# Editing a minibinder against D-aminoacyl-tRNA deacylase

Target, D-aminoacyl-tRNA deacylase: MRAVIQRVLGASVSVDGQVISSIGKGLLVLVGIDRYDEPPDRALILKKILSAKLFDDQDGGSWKRSVKDIDGEVLCVSQFTLFANFKGAKPDFHESMSTIPGSAYYHAFLDEIRSAYIPERIKDGRFGAMMQVSLTNDASYIFISTSSSLSILDESTSS

Starting binder, 84 residues: VTEQKLTVFAQPGDDENGDQPKDLAEFFERRGYEVVSVEVLPGEDNLGLLLLTLRNKETGEEISPNILVGESDPERLRRFVRIR

Structure prediction before any mutation:
């Protein structure tokens, strides 16, 4: 499972020019679901989303507070192109999870985040639609790949 | 502070036989779009951005989606969208 975690001042999802979901200060999370992803893979990503110290404290100390600590919102969307692979010189999506299992995996992931945090603060797009995601970012993103990967943020102390 | 827009698709979609598209050009063709042009912005951490121009084959309307891809090499990024 791959994730891009972006600290935002706000984000929204539009479908056919209509805003269907929005958040204020918090996280935009794009996930790529692999064909072989298991419940432990999404559990690790969930833990990073909710527990990673990506926010400043009230005194201006950087990287001190989680999204939960600031009472922030989380906007999740699935982006299958995050799991882009090559078979030799050719692009290949065969390792991306297919539509029906991918929808089930993604909605289980959302339910688990909602249970671990506050359901009203976990927003989603529309699965199966072409979505426009608008965001105002205020920091670098974090890229996470699989259960063994740590966020660059947990290792990076300079910025 | 940066304003950004991304176009997002939750799944690749399957045809009636469960076959996934081989690339983004086929993905969009199944949805009634042809790829007119592509610009590649390589990124960090195995991420890249595709700036596409798509034309609706029925209406001729053009749209310009920005798609985040799990690849940072500019030549590999172009191969996700072949317009020959």
């Amino acid at each position: 499972m791959r994730a891009v975690i972006q600290r935002v001042l706000g984000a929204s999802v539009s479908v056919d020019g209509q805003v269907i979901s929005s958040i204020g200060k918090g996280l935009l999370v794009l996930v790529g679901i692999d064909r072989y992803d298991e419940p432990p893979d999404r559990a690790l990503i969930l833990k990073k989303i909710l527990s990673a110290k990506l926010f400043d404290d009230q005194d201006g100390g950087s990287w001190k507070r989680s999204v939960k600590d600031i009472d922030g919102e989380v906007l999740c969307v699935s982006q299958f192109t995050l799991f882009a692979n090559f078979k030799g010189a050719k692009p290949d999506f065969h390792e991306s999870m297919s539509t029906i299992p991918g929808s089930a995996y993604y909605h289980a992931f959302l339910d688990e985040i909602r249970s671990a945090y506050i359901p009203e603060r976990i927003k989603d797009g529309r699965f199966g639609a072409m979505m426009q995601v608008s965001l105002t970012n205020d920091a670098s993103y974090i890229f996470i790949s699989t259960s063994s990967s740590l966020s660059i943020l947990d290792e990076s102390t300079s910025s | 502070v940066t304003e950004q827009k991304l176009t997002v698709f939750a799944q690749p979609g399957d045809d009636e036989n469960g076959d996934q598209p081989k690339d983004l050009a086929e993905f969009f063709e199944r949805r009634g779009y042809e790829v007119v042009s592509v610009e590649v912005l390589p990124g960090e951490d195995n991420l890249g951005l595709l700036l596409l121009t798509l034309r609706n084959k029925e209406t001729g309307e053009e749209i310009s989606p920005n798609i985040l891809v799990g690849e940072s090499d500019p030549e590999r990024l172009r191969r996700f969208v072949r317009i020959r």

The site includes the target's M131–N137 strand, which pairs with the binder's first strand, and the target's V77–L82 stretch. Around them lie the target's F86, P91 and F93, its S96–T99 segment, and a hydrophobic patch at its V4, Y141 and F143. All structures and outcomes here are computed, and none is measured.

## 1. F27S and R79K

The binder's F27, in its first helix, rests against target F80. Its R79, in the second helix, contacts target F86 and hydrogen-bonds to the backbone of target A89.

The predicted result for binding is a loss relative to the working design, which remains the starting sequence. S27 only grazes target F80, and K79 keeps no stable contact. Losing the aromatic ring, the guanidinium group or both probably accounts for this.

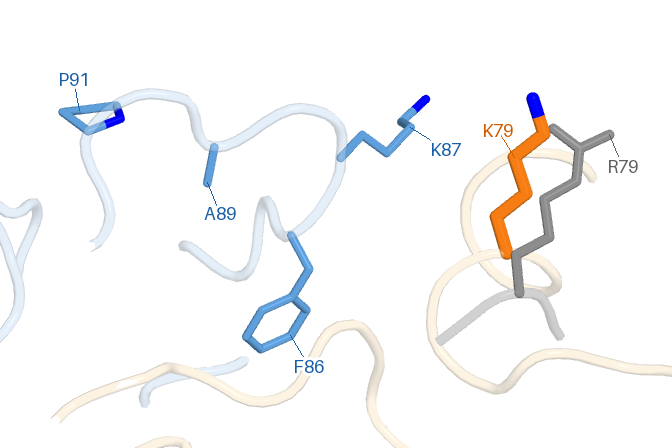
R79K beside target F86, A89 and P91, with the old side chain gray, the new one orange and the target's residues blue. Dashes in these pictures mark polar contacts in a single prediction; only those that persist from model to model count as bonds in the text.

## 2. E3R and K22R

The binder's E3, in the first strand, touches and hydrogen-bonds to target T136. Its loop residue K22 brushes target P91, D92 and F93.

Predicted binding worsens, and neither edit is kept. R3 loses the hydrogen bond and only skims target L135 and T136, while R22 stays as peripheral as the lysine. The charge reversal at position 3 may contribute, but it is not tested alone.

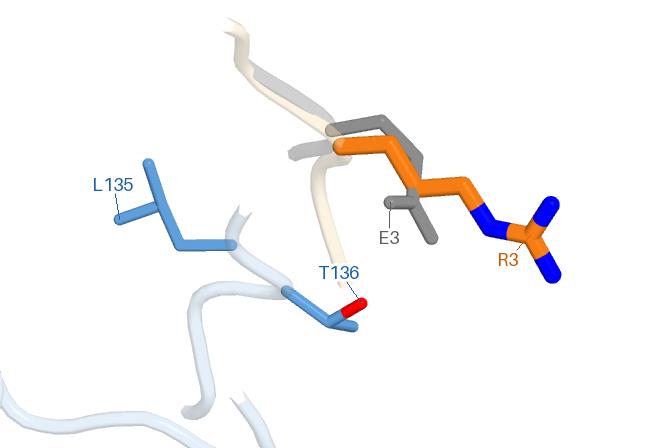
E3R beside target L135 and T136.

## 3. K22W and F80W

The binder's K22 lies at the edge of the interface. Its F80, in the second helix, nestles among target A84, F86, P91 and F93.

The binder's modelled hold on the target is much weaker, and the pair is dropped. No reliable bound arrangement emerges, so new contacts cannot be read. Tryptophan may be too large for the space around binder position 80, although K22W could also be responsible.

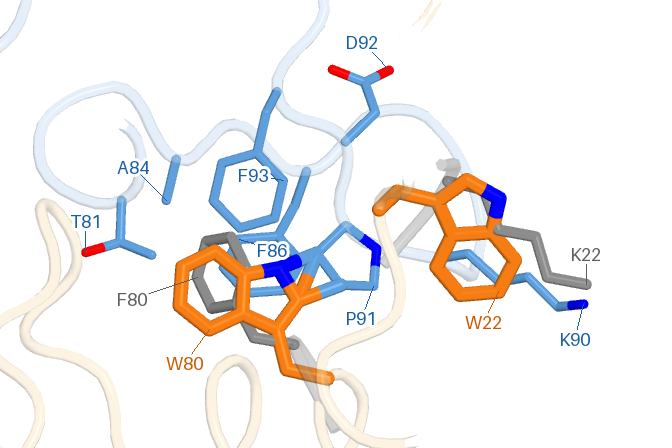
F80W and K22W with target A84, F86, P91, D92 and F93.

## 4. D14L and G70L

Both edits fall in binder loops. D14 lightly touches target S98 and T99, and G70 makes a backbone hydrogen bond with target T81.

Predicted affinity declines sharply, so the working design stands. L14 finds no lasting partner. L70 reaches target R2, L82 and I144 but gives up the bond to T81, and the binder's Q4 and Q20 also lose hydrogen bonds. Glycine may allow a close backbone approach that added hydrophobic contact cannot replace.

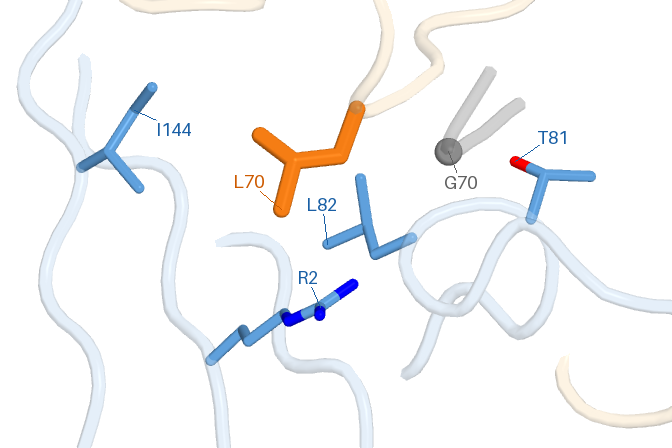
G70L among target R2, T81, L82 and I144.

## 5. V1I and V8I

The binder's V1 touches target L9, T136 and D138. Its V8, in the first strand, sits against target V77, Q79, M131 and V133 and bonds to the M131 backbone.

Computed binding shows a loss against the working design, and both valines stay. I1 retains only target L9. I8 keeps the valine's contacts and adds target L30, but the binder's A10 loses a hydrogen bond to target S78. The extra bulk may displace the neighboring loop, though the reduced contact at position 1 is another possible cause.

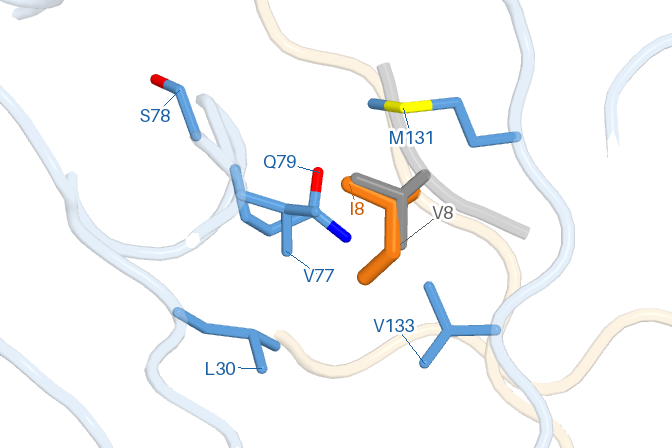
V8I among target L30, V77, Q79, M131 and V133.

## 6. L47D and L68V

The binder's L47, in the third strand, covers target V4, Y141 and F143. Its L68, in the fifth, meets target V4 and L82 and bonds through its backbone to target T81.

Predicted binding worsens greatly, and the edits are discarded. The model cannot place this binder with confidence. Burying a carboxylate against a hydrophobic patch is likely to be costly, and the shorter valine may leave a gap beside it.

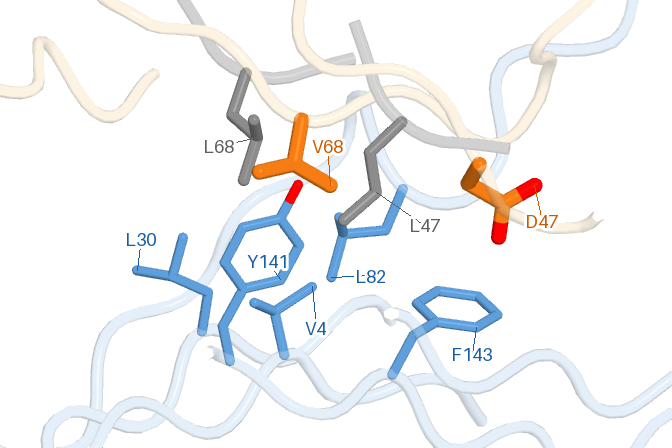
L68V and L47D with target V4, L82, Y141 and F143.

## 7. K5E and L47K

The binder's K5, in the first strand, lies against target S134, and its L47 occupies the hydrophobic patch.

The expected hold on the target is far weaker, and the working design is unchanged. E5 stays on target S134 and adds a hydrogen bond to it, whereas K47 leaves the patch and just brushes target I152. Together with design 6, this suggests that the patch tolerates neither charge, although both designs carry a second edit.

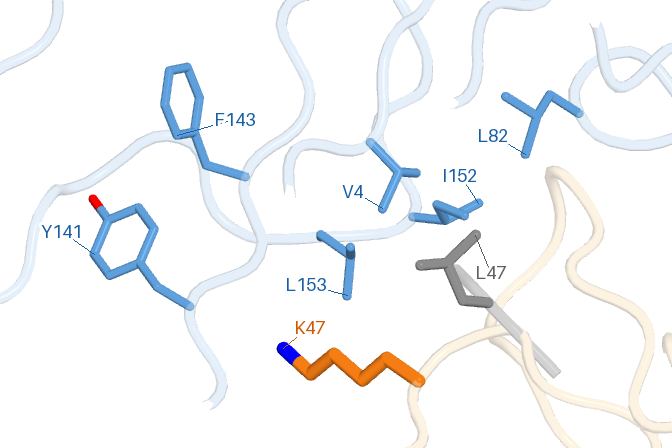
L47K with target V4, Y141, F143 and I152.

## 8. V69R and F80Y

The binder's V69, in the fifth strand, has only slight contact with target T81 and A84. Its F80 sits in the nonpolar recess by target F86, P91 and F93.

Predicted affinity declines steeply, and neither edit goes forward. The bound position is too uncertain to assign contacts. As in design 3, a larger ring at binder position 80 may not fit, but a long, charged R69 could be equally disruptive.

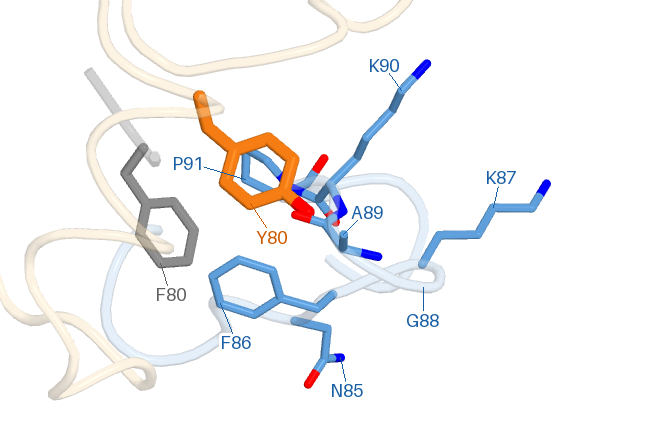
F80Y, with the variant overlaid on the earlier design's pose, near target F86, A89 and P91.

## 9. I67L and L68M

These edits are neighbors in the binder's fifth strand. I67 leans on target T81, and L68 spans target V4 and L82.

The binding prediction is a large loss relative to the working design, which is retained. No dependable complex is modelled, even though both residues remain hydrophobic. Side-chain shape therefore seems to matter here, since leucine moves the branch point of isoleucine and methionine has no branch.

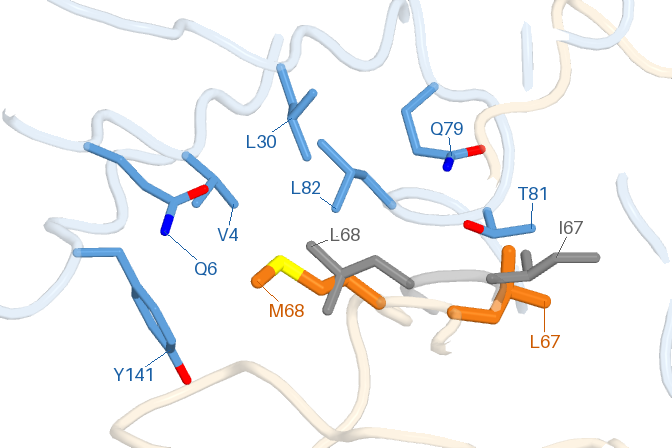
L68M and I67L with target V4, T81 and L82.

## 10. F9Y and G70W

The binder's loop residue F9 contacts target F80 and M130, and its backbone bonds to target Q79 and F80. Its G70 bonds to the target T81 backbone.

Modelled binding worsens, so both edits are set aside. Y9 reproduces the phenylalanine's contacts. W70 keeps the backbone bond and reaches target R2, V4, L82, I144 and T146, but the binder's L47 shifts from target Y141 and F143 to I144. As in design 4, bulk at position 70 appears to gain contacts at the expense of existing ones.

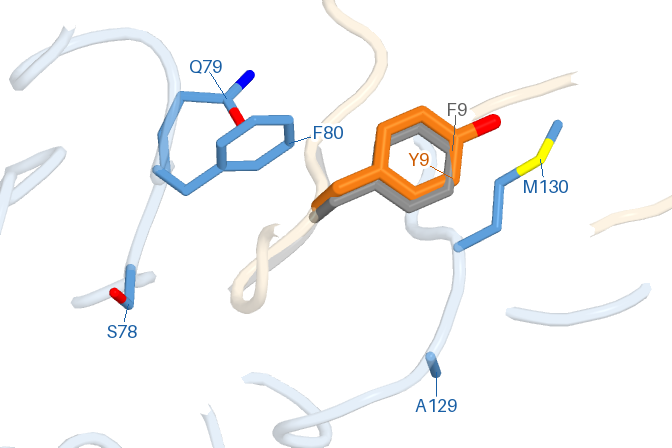
F9Y beside target Q79, F80 and M130.

## 11. G13P and Q20A

In the binder's loop after the first strand, G13 grazes target T99 and Q20 hydrogen-bonds to the backbone of target S96.

The predicted hold on the target is weaker, and the pair is not adopted. Neither new residue keeps a consistent contact. Alanine cannot supply the glutamine's side-chain hydrogen bond, and proline may restrict a loop that needs flexibility.

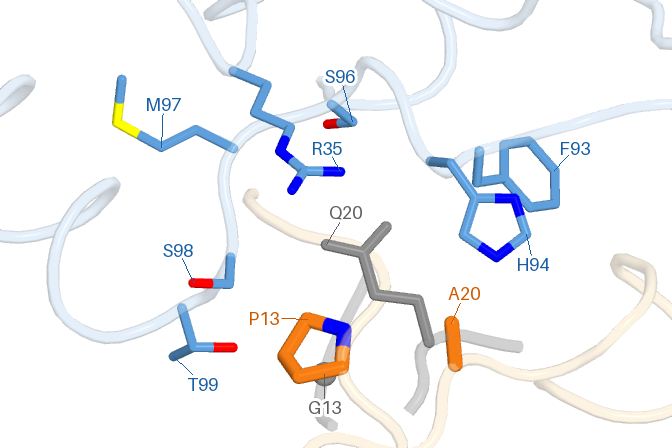
Q20A and G13P near target S96, M97, S98 and T99.

## 12. F27D and R76K

The binder's F27 rests on target F80, and its R76, in the second helix, lies along target F86.

Computed affinity declines, leaving the working design as it is. K76 preserves the F86 contact, but D27 hardly reaches target F80, and the binder's L47 again slips off target Y141 and F143. With design 1, this suggests that a small polar residue at position 27 poorly replaces ring-to-ring contact.

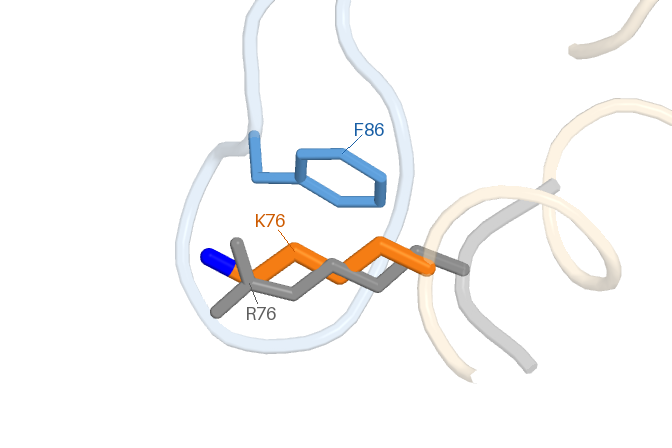
R76K beside target F86.

## 13. K5R and V8A

In the binder's first strand, K5 touches target S134, while V8 sits among target V77, Q79, M131 and V133.

The predicted result for binding is a gain, and this variant becomes the working design. R5 only brushes target V133 and S134. A8 keeps target Q79 and M131, including the M131 backbone bond, but leaves V77 and V133, and the binder's Q4 and A10 each lose a hydrogen bond. These contacts do not explain the gain. Relief of crowding at position 8 would fit design 5, but neither edit is isolated.

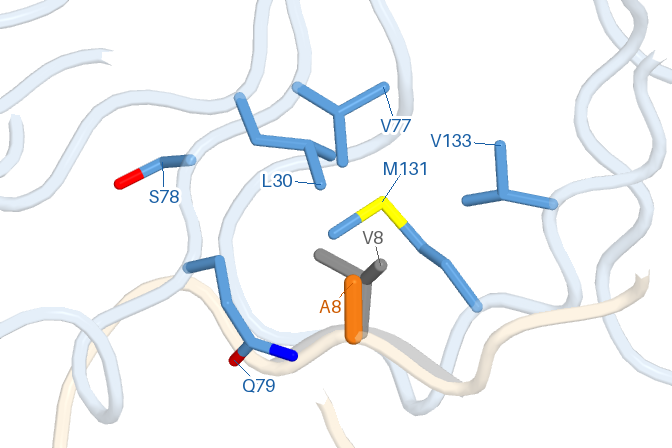
V8A among target V77, Q79, M131 and V133.

## 14. E3Y and E44I

In the new working design, the binder's E3 only skims target L135 and T136. Its E44, in the second strand, bonds through its backbone to target Y141.

Predicted binding holds about level, and the edits are not carried forward. Y3 touches and hydrogen-bonds to target S134. I44 replaces the backbone bond with nonpolar contact to target Y141, which the binder's L47 no longer touches. The gains and losses may roughly cancel.

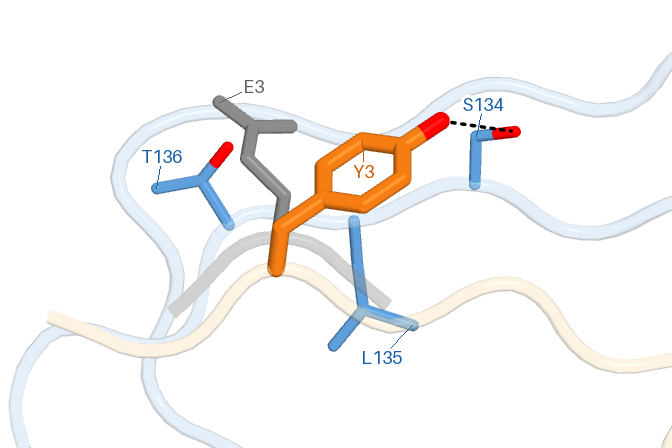
E3Y beside target S134, L135 and T136.

## 15. E3A and I67F

The binder's E3 has marginal contact with target L135 and T136, and its I67 leans on target T81.

The modelled hold on the target is much weaker, and both edits are dropped. A3 remains marginal, while F67 makes only glancing contact with target Q79 and T81. The binder's L68 also loses target L82, and its A8 loses target Q79. The ring probably unsettles the fifth strand, in line with the sensitivity seen in design 9.

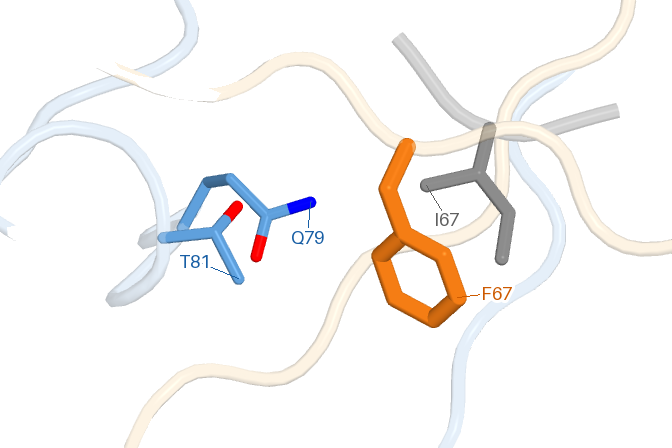
I67F beside target Q79 and T81.

## 16. D14E and F80L

In the working design, the binder's D14 has no persistent target contact, and its F80 touches target T81 and F86.

Predicted affinity improves, and both edits join the working design. E14 lies against target S98 and hydrogen-bonds to target T99, including its backbone. L80 settles among target F86, P91 and F93, while the binder's D23 gains target P91 and its E71 gains target F86. Glutamate's extra methylene plausibly brings the carboxylate within reach, and leucine may fit the recess better than a ring. Either or both could drive the gain.

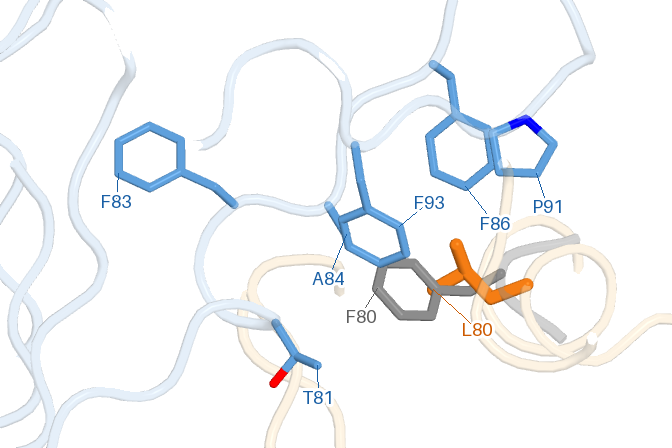
F80L among target T81, F86, P91 and F93.

## 17. T2V and E14P

The binder's T2, in the first strand, makes a backbone bond with target N137. Its E14 touches target S98 and hydrogen-bonds to target T99.

Computed binding shows a loss relative to the working design, and neither edit is kept. V2 preserves the backbone bond. P14 touches target T99 but forms no hydrogen bond, which is the likelier cause and supports a polar role for E14.

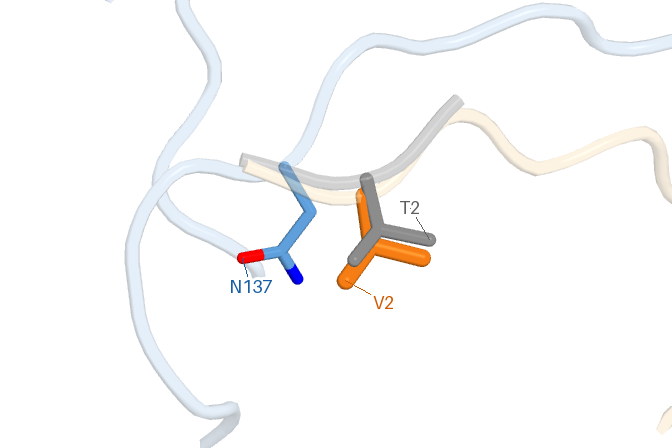
T2V beside target N137.

## The final design

Design 16 is the best overall and carries K5R, V8A, D14E and F80L. It is predicted to bind far better than the starting design, with a confidently modelled interface.

Final sequence: VTEQRLTAFAQPGEDENGDQPKDLAEFFERRGYEVVSVEVLPGEDNLGLLLLTLRNKETGEEISPNILVGESDPERLRRLVRIR

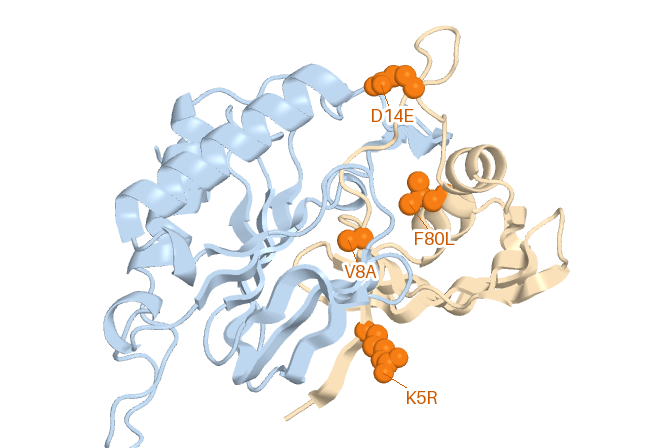
The final complex, with the target pale blue, the binder pale orange and the side chains that differ from the start as orange spheres.

## What the target wants from a binder

Because the edits come in pairs, each preference is an inference. The predictions favor a first strand that pairs its backbone with target M131–N137, with a small residue at binder position 8. Further backbone bonds from binder F9, A10, L68 and G70 anchor the target's S78–T81 stretch.

Among binder side chains, they favor leucine at 47 and 68 over the target's V4 patch, isoleucine at 67 against target T81, and phenylalanine at 27 against target F80. They also favor leucine at 80, facing target F86, P91 and F93, and glutamate at 14 to hydrogen-bond with target T99.

On the binder, the predictions argue against charge at 47, small polar residues at 27, larger rings at 80, bulk at 70, proline at 13 or 14, and even conservative edits at 67 and 68. Fit appears to matter more than added contact.